Biochemist: What is the target, and where does the binder sit on it?

Structural biologist: It is a YCII-related domain-containing protein from Actinomycetota. The site is a helical stretch with neighboring loops and a few strand residues, and the binder is a helical miniprotein of 77 residues. All the structures and binding effects we discuss are predicted by computation, and none is measured in a laboratory.

Biochemist: Here is the target sequence: MRTFTDDEMAPLLATAKTYSLVILKRGPNYGDETATPIIWEHGRRNFGLRDDGVLAVVLPTTDESDVCGVGVFAASVQETTAIMDEDPGVAAGVFGYEVHPCLGFPGDALP

And here is the starting binder: NDAGLSKKERYRRFQENMVREFRDFLYALRAKGEGGNDDPYIKKQAEKYGLSPADLAALRALTDEQIETLAALLPHL

Predicted complex (target, then binder):
């Protein structure tokens, strides 16, 4: 690991842009027998949001916590909240969520 | 009966059941072939997930590896 100089780091920091971070959580109806097809539709919708370029990164968690996943949205907090309020998993109480404004560096990708 | 199970154990069982049931559906769909779209079990599952005949055709074309991967991902969608 190399050490970056101030002159190297400053222009990289200046590339930062605002995004919205969604933390998806298990809701009160997670585990209901009706939840399976709703989770399927939630996943279908996420692929649509990815295709539109709105959901920049989606990271489902695989541990046993109440966090189901995180998503980085190229949208305002207000726009992202409207998007999440229409999520079939959220509407059915299978999921809950939080939205946080965040910074990201355009061009970041999973290897 | 889930009475007496911790929240963690109930969620784990829910996820395991989801994987098994979806995997079993996909293998049955493939085994029954194109004529199987009229099978009562296939029709019930297609209605449950909102799958058109075109969707069923696409899912029927999956390999064993793709079926196992898709079913394992379902709880994490």
């Amino acid at each position: 690991m190399r050490t970056f100089t101030d002159d190297e780091m400053a222009p990289l920091l200046a590339t930062a842009k605002t995004y919205s971070l969604v933390i998806l959580k298990r809701g009160p109806n997670y585990g209901d027998e009706t939840a399976t097809p709703i989770i399927w539709e939630h996943g279908r919708r996420n692929f649509g949001l990815r295709d539109d370029g709105v959901l920049a990164v989606v990271l489902p968690t695989t541990d046993e916590s109440d966090v189901c996943g995180v998503g980085v949205f190229a949208a305002s907090v207000q726009e992202t909240t409207a998007i999440m309020d229409e999520d079939p998993g959220v509407a059915a109480g299978v999921f809950g969520y939080e939205v946080h404004p965040c910074l990201g560096f355009p061009g970041d990708a999973l290897p | 009966n889930d009475a007496g199970l911790s929240k963690k154990e109930r969620y784990r069982r829910f996820q395991e059941n989801m994987v098994r049931e979806f995997r079993d559906f996909l293998y049955a769909l493939r085994a029954k072939g194109e004529g199987g779209n009229d099978d009562p079990y296939i029709k019930k599952q297609a209605e449950k997930y909102g799958l058109s005949p075109a969707d069923l055709a696409a899912l029927r074309a999956l390999t064993d590896e793709q079926i196992e991967t898709l079913a394992a991902l379902l709880p994490h969608l």

How do they meet?

Structural biologist: The binder's first helix lies against the target's Arg26, Tyr30, Gly31, Ala35, Thr36 and Ile39, while its Lys7 and Lys8 form salt bridges with the target's Asp66 and Glu64. Its third helix meets Pro37, and its fifth helix and tail reach Thr61, Thr62, His42 and Gly43. Side chains from all three helices gather around the target's Trp40.

Mutations always refer to the binder. Each variant is built on, and compared with, the best design so far, which we call the template.

Biochemist: What does Leu77→His do, at the binder's C-terminus?

Structural biologist: It gives a predicted loss. Leu77 rests against the target's Trp40 and Gly43 and makes a backbone hydrogen bond to His42. The calculation cannot place the histidine variant with confidence, so its contacts are uncertain. A polar ring may be a poorer cover for this surface than leucine, but that is only an inference. Leu77 stays.

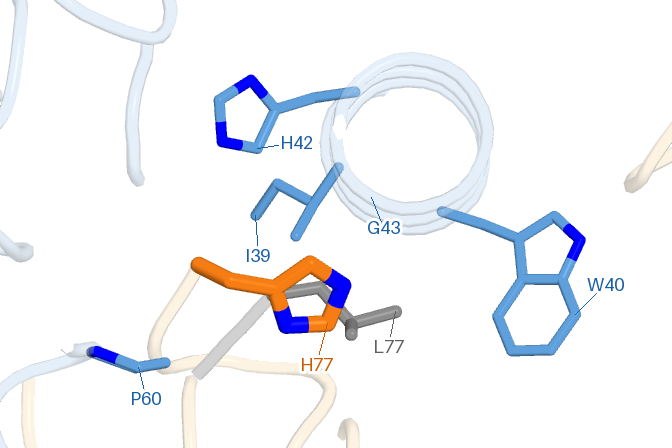
Leu77→His near the target's Ile39, Trp40, His42, Gly43 and Pro60, with the old side chain in gray, the new one in orange and target residues in blue. Dashes in these pictures mark polar contacts in a single prediction; some don't hold up in repeat predictions, and the text doesn't count them.

Biochemist: And Leu74→Phe, in the fifth helix?

Structural biologist: The calculation favors it. Leucine touches only the target's Trp40, whereas phenylalanine keeps that contact and also reaches Thr36 and Ile39. These residues lie on one face of a target helix, and the broad nonpolar ring probably covers that face more fully. This variant becomes the template.

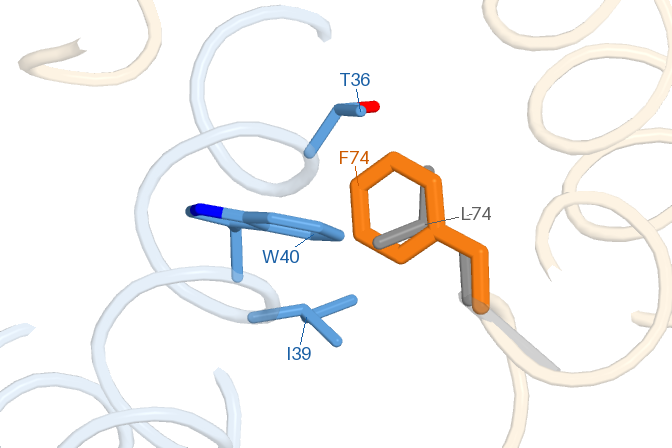
Leu74→Phe beside the target's Thr36, Ile39 and Trp40.

Biochemist: How does Lys48→Phe fare, in the third helix?

Structural biologist: It is disfavored. Lysine lies against the target's Pro37, and phenylalanine touches Thr36 as well. However, the binder's neighboring Tyr49 loses its packing against Thr36, Pro37 and Trp40. In this template, the new ring seems to cost its neighbor more than it adds, so Lys48 is retained.

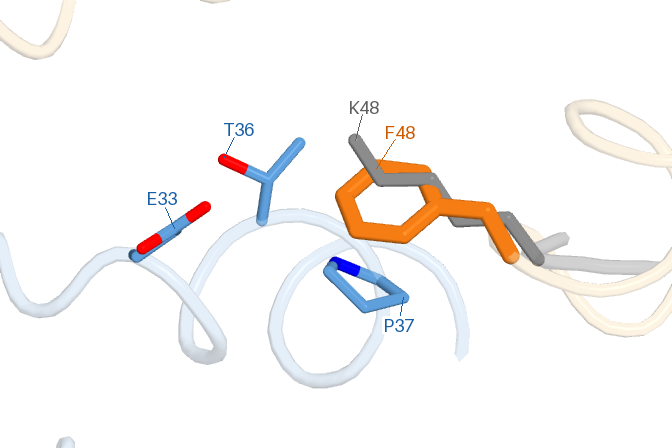
Lys48→Phe with the target's Glu33, Thr36 and Pro37.

Biochemist: What about Lys7→Arg, Lys48→Phe and Gly50→Glu together?

Structural biologist: The combination is a predicted loss. Arg7, in the first helix, keeps the salt bridge to the target's Asp66, and Phe48 again touches Thr36 and Pro37. In the loop after the third helix, Gly50 only grazes the target's Arg44, and the glutamate replacing it puts a negative charge near the target's Glu41. The binder also loses the Lys8 salt bridge to Glu64 and the Tyr49 contact with Pro37. Charge repulsion could contribute, but no single mutation can be blamed, and none is kept.

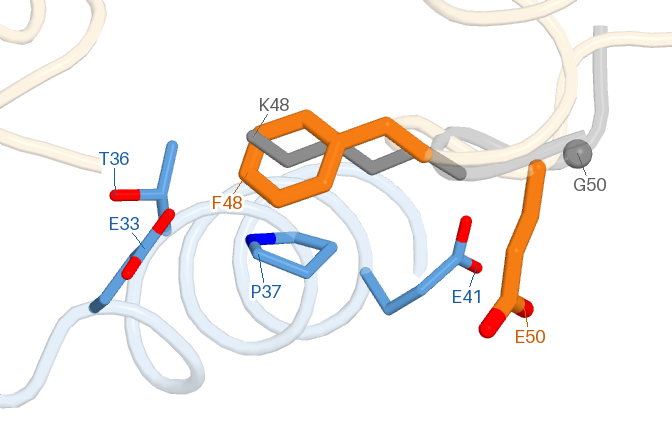
Lys48→Phe and Gly50→Glu near the target's Glu33, Thr36, Pro37 and Glu41.

Biochemist: What happens with Phe74→Tyr?

Structural biologist: A large predicted loss. Tyrosine touches the target's Thr36, Ile39 and Trp40 just as phenylalanine does, and even adds a hydrogen bond to the backbone of Thr36. A hydroxyl has to shed water to enter a nonpolar contact, and it needs room. The new bond may not repay those costs. The template keeps Phe74.

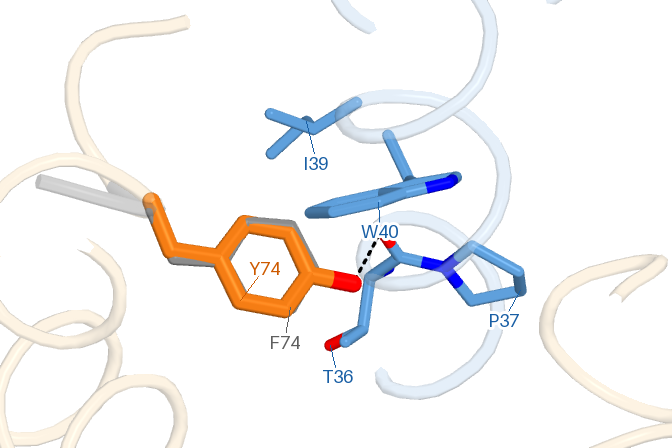
Phe74→Tyr against the target's Thr36, Pro37, Ile39 and Trp40.

Biochemist: What does Gly50→Asn do?

Structural biologist: This one brings a predicted gain. Glycine skims the target's Arg44, and asparagine lies only lightly against Glu41 and Arg44, so the contacts do not really explain the result. Asparagine is polar without bringing a negative charge toward Glu41, and it tolerates backbone shapes often taken by glycine, so it may suit this loop. Asn50 joins Phe74 in the template.

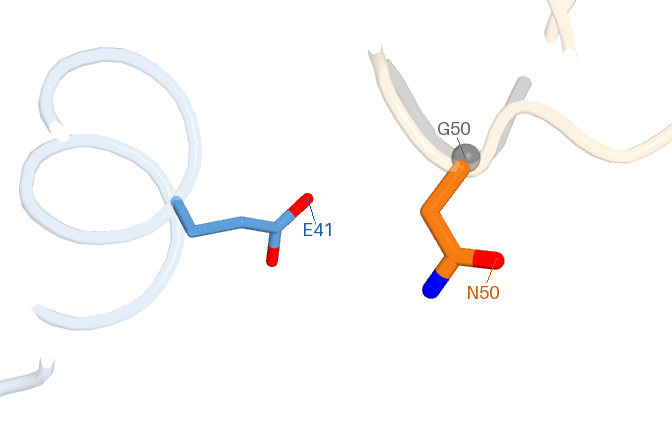
Gly50→Asn near the target's Glu41.

Biochemist: With Asn50 in place, how does Lys48→Phe do?

Structural biologist: The calculation disfavors it here too. Phenylalanine adds the target's Thr36 to lysine's contact with Pro37, while the binder's Tyr49 again comes away from Thr36, Pro37 and Trp40. The loop mutation apparently does not relieve that trade, and the template is unchanged.

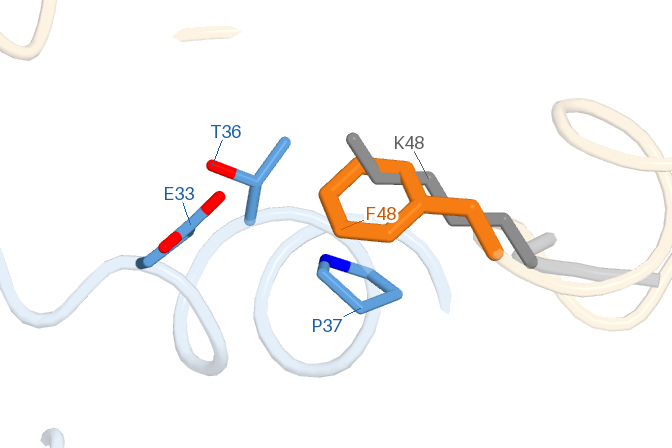
Lys48→Phe beside the target's Glu33, Thr36 and Pro37.

Biochemist: And Phe74→Leu, which restores the starting residue?

Structural biologist: That is strongly disfavored. Leucine keeps the target's Trp40 but no longer reaches Thr36 or Ile39. This mirrors the earlier swap and supports the idea that the ring's wider coverage matters. Phe74 remains.

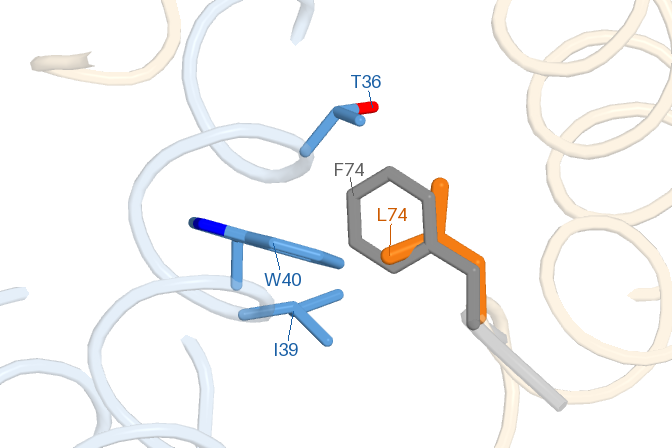
Phe74→Leu with the target's Thr36, Ile39 and Trp40.

Biochemist: What about Phe74→Tyr in the template carrying Asn50?

Structural biologist: The predicted loss is large once more. Tyrosine preserves the packing on the target's Thr36, Ile39 and Trp40 and adds the same hydrogen bond to the Thr36 backbone. Taken with leucine, this suggests that the position needs both reach and a nonpolar tip, so phenylalanine stays.

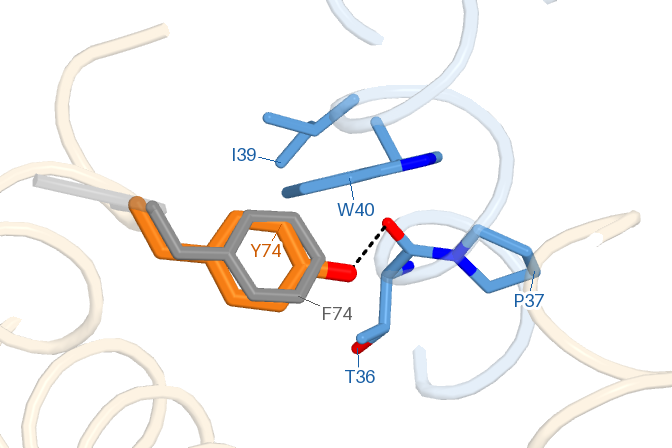
Phe74→Tyr near the target's Thr36, Pro37, Ile39 and Trp40.

Biochemist: How do Phe22→Met, Lys48→Phe and Leu70→Val fare together?

Structural biologist: They yield a predicted gain. Met22 in the first helix and Val70 in the fifth both touch the target's Trp40, as their larger predecessors do. Phe48 extends lysine's contact from Pro37 to Thr36, and this time the binder's Tyr49 keeps its packing, although its Met18 loses touch with Thr36.

Perhaps smaller side chains around Trp40 leave room for both Phe48 and Tyr49. Neither Met22 nor Val70 is tested alone, so the credit belongs to the set, and all three enter the template.

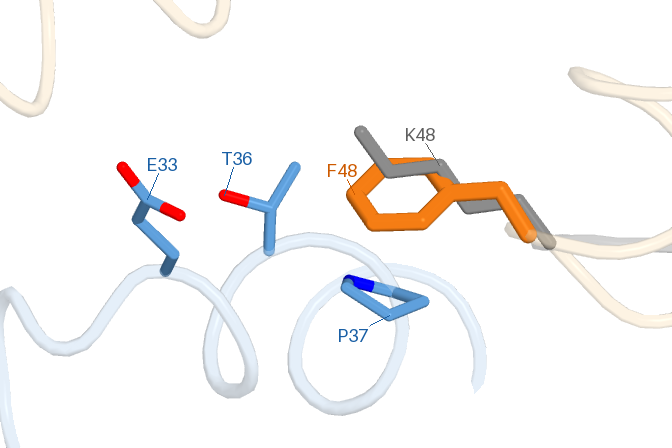
Lys48→Phe next to the target's Glu33, Thr36 and Pro37.

Biochemist: In those surroundings, what does Phe74→Tyr do?

Structural biologist: It is again heavily disfavored by the calculation. The ring keeps the target's Thr36, Ile39 and Trp40, with the added hydrogen bond to the Thr36 backbone. The binder's Asn50 gains a backbone hydrogen bond to the target's Arg44, but its Tyr49 loses Thr36 and Pro37. The same outcome in three templates points to the hydroxyl itself as the problem. Phe74 is kept.

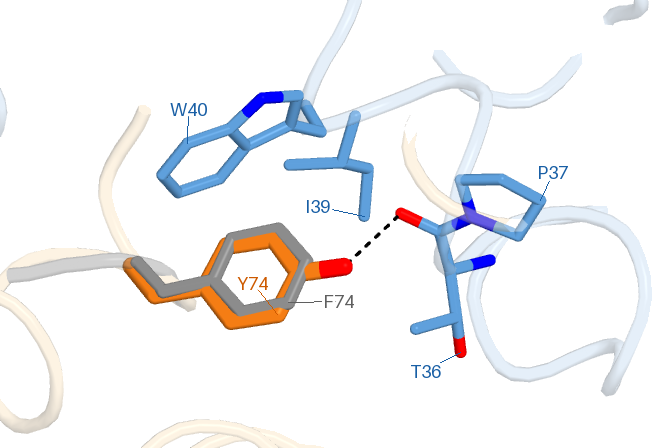
Phe74→Tyr alongside the target's Thr36, Pro37, Ile39 and Trp40.

Biochemist: What about Leu77→Tyr?

Structural biologist: The result is a predicted loss. Both residues lie against the target's Trp40 and Gly43, and tyrosine makes a backbone hydrogen bond to His42 that leucine lacks in this template. The contacts therefore leave the loss unexplained. Since histidine is also disfavored, an aliphatic side chain may fit here better than a polar ring. Leu77 stays.

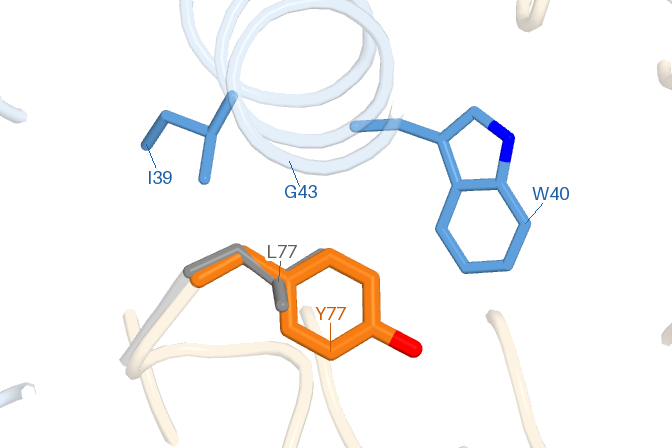
Leu77→Tyr by the target's Ile39, Trp40 and Gly43.

Biochemist: And its neighbor, with His76→Val?

Structural biologist: That causes a large predicted loss. At the end of the fifth helix, His76 hydrogen-bonds to the backbone of the target's Thr61 and rests on Thr62. Valine gives up both and touches Pro60 instead. Its short, nonpolar side chain cannot make that hydrogen bond, so it probably leaves this end of the binder less well anchored. The template retains His76.

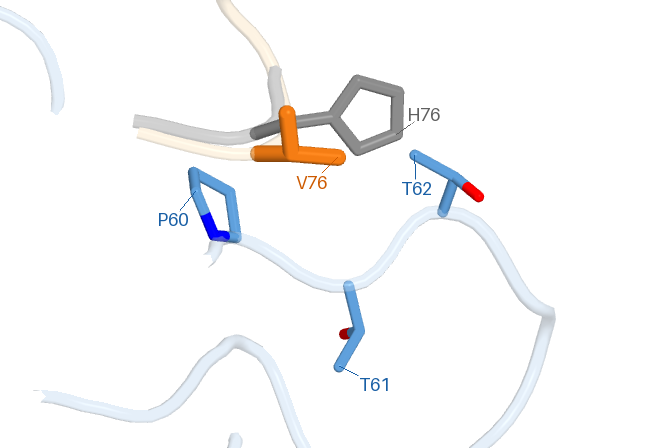
His76→Val with the target's Pro60, Thr61 and Thr62.

Biochemist: What does Phe48→Tyr do?

Structural biologist: The prediction is essentially unchanged. Either ring lies against the target's Thr36 and Pro37. The hydroxyl so costly at position 74 is tolerated here, perhaps because it can stay in water. With no clear advantage to switching, Phe48 remains.

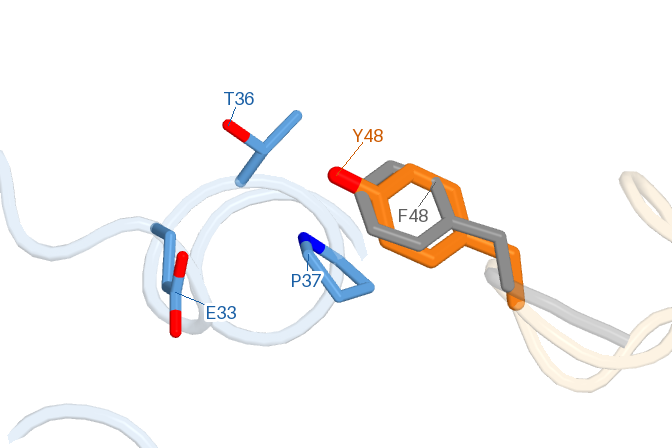
Phe48→Tyr near the target's Glu33, Thr36 and Pro37.

Biochemist: How about Arg12→Lys, Gln15→Met and Pro75→Leu together?

Structural biologist: The calculation strongly disfavors them. In the first helix, Lys12 preserves arginine's salt bridge to the target's Glu64 and also packs against it. Met15 gives up glutamine's hydrogen bond to Tyr30 and only brushes Arg26, Tyr30, Asp63 and Glu64. In the fifth helix, Pro75 grazes Tyr30, and leucine merely adds a faint contact with Ile39.

Elsewhere, the binder's Met18 gains contact with Thr36, its Leu51 with Trp40, and its Asn50 forms a backbone hydrogen bond to Arg44. Against that, Tyr49 loses Pro37, Val70 loses Trp40 and Phe74 loses Ile39. The missing Tyr30 bond and the shifted packing are both plausible causes, but these mutations cannot be separated here. None is carried forward.

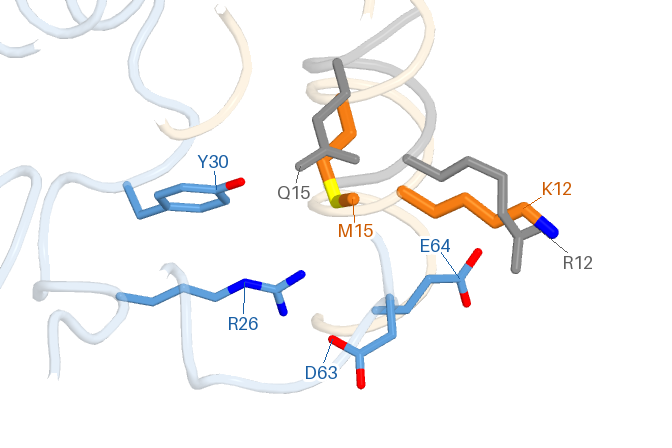
Gln15→Met and Arg12→Lys with the target's Arg26, Tyr30, Asp63 and Glu64.

Biochemist: What does Pro75→Ile do alone?

Structural biologist: It produces a large predicted loss. Proline just skims the target's Tyr30, and isoleucine adds only glancing contacts with Ile39, Thr61 and Thr62. The binder's Arg12 gains packing on Glu64, its Met18 touches Thr36, and its Asn50 makes the backbone hydrogen bond to Arg44. However, Tyr49 loses Pro37, Phe74 loses Ile39 and His76 loses its packing on Thr62.

Proline restricts the backbone, so it may serve to position Phe74 and His76. That would also fit the variant containing Leu75, where Phe74 likewise leaves Ile39. Pro75 stays.

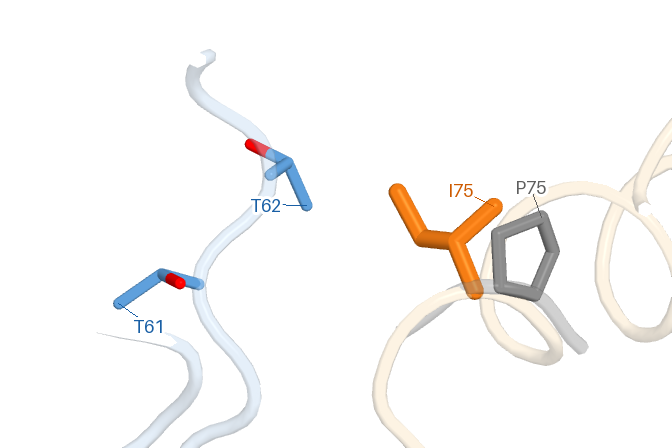
Pro75→Ile near the target's Thr61 and Thr62.

Biochemist: Which design comes out best overall?

Structural biologist: The template carrying Phe22→Met, Lys48→Phe, Gly50→Asn, Leu70→Val and Leu74→Phe. It shows a large predicted gain over the starting binder, and its interface is modelled with confidence.

Its sequence is: NDAGLSKKERYRRFQENMVREMRDFLYALRAKGEGGNDDPYIKKQAEFYNLSPADLAALRALTDEQIETVAALFPHL

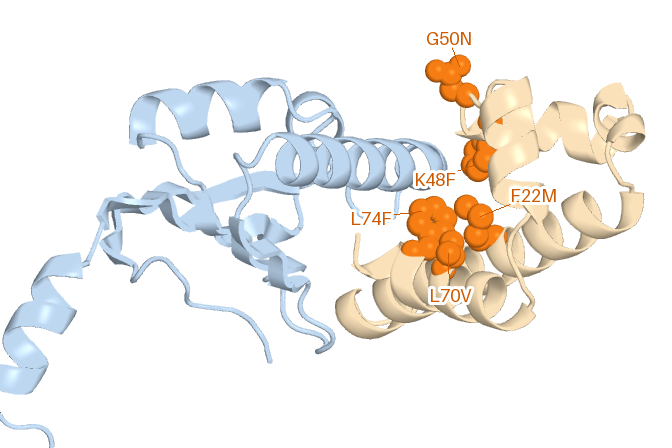
The whole final complex, with the target in pale blue, the binder in pale orange and the side chains that differ from the start as orange spheres.

Biochemist: So what does this target want from a binder?

Structural biologist: The predictions favor nonpolar coverage of the target's Thr36, Pro37, Ile39 and Trp40. Binder position 74 does best with phenylalanine, and position 77 with leucine. Tyr49 spans Thr36, Pro37 and Trp40, and beside it position 48 takes phenylalanine or tyrosine, though the ring is favored only in company with Met22 and Val70. His76 supplies a hydrogen bond to the Thr61 backbone, Pro75 probably holds the local shape, and asparagine is favored over glycine at position 50.

In the final model, the binder's Tyr11, Phe14 and Met18 extend the packing across the target's Arg26, Tyr30 and Ile39, and its Gln15 hydrogen-bonds to Tyr30. Its Lys7, Arg12 and Asp55 pair with the target's Asp66, Glu64 and Arg44, respectively. None of these binder positions is tested alone.

The calculations argue against tyrosine or leucine at 74, polar rings at 77, valine at 76 and replacing Pro75 with a branched side chain. A negative charge at 50 is also suspect, although it appears only in a combination. Above all, they favor keeping the existing packing intact, since an added contact or hydrogen bond often comes with a predicted loss when a neighbor is dislodged.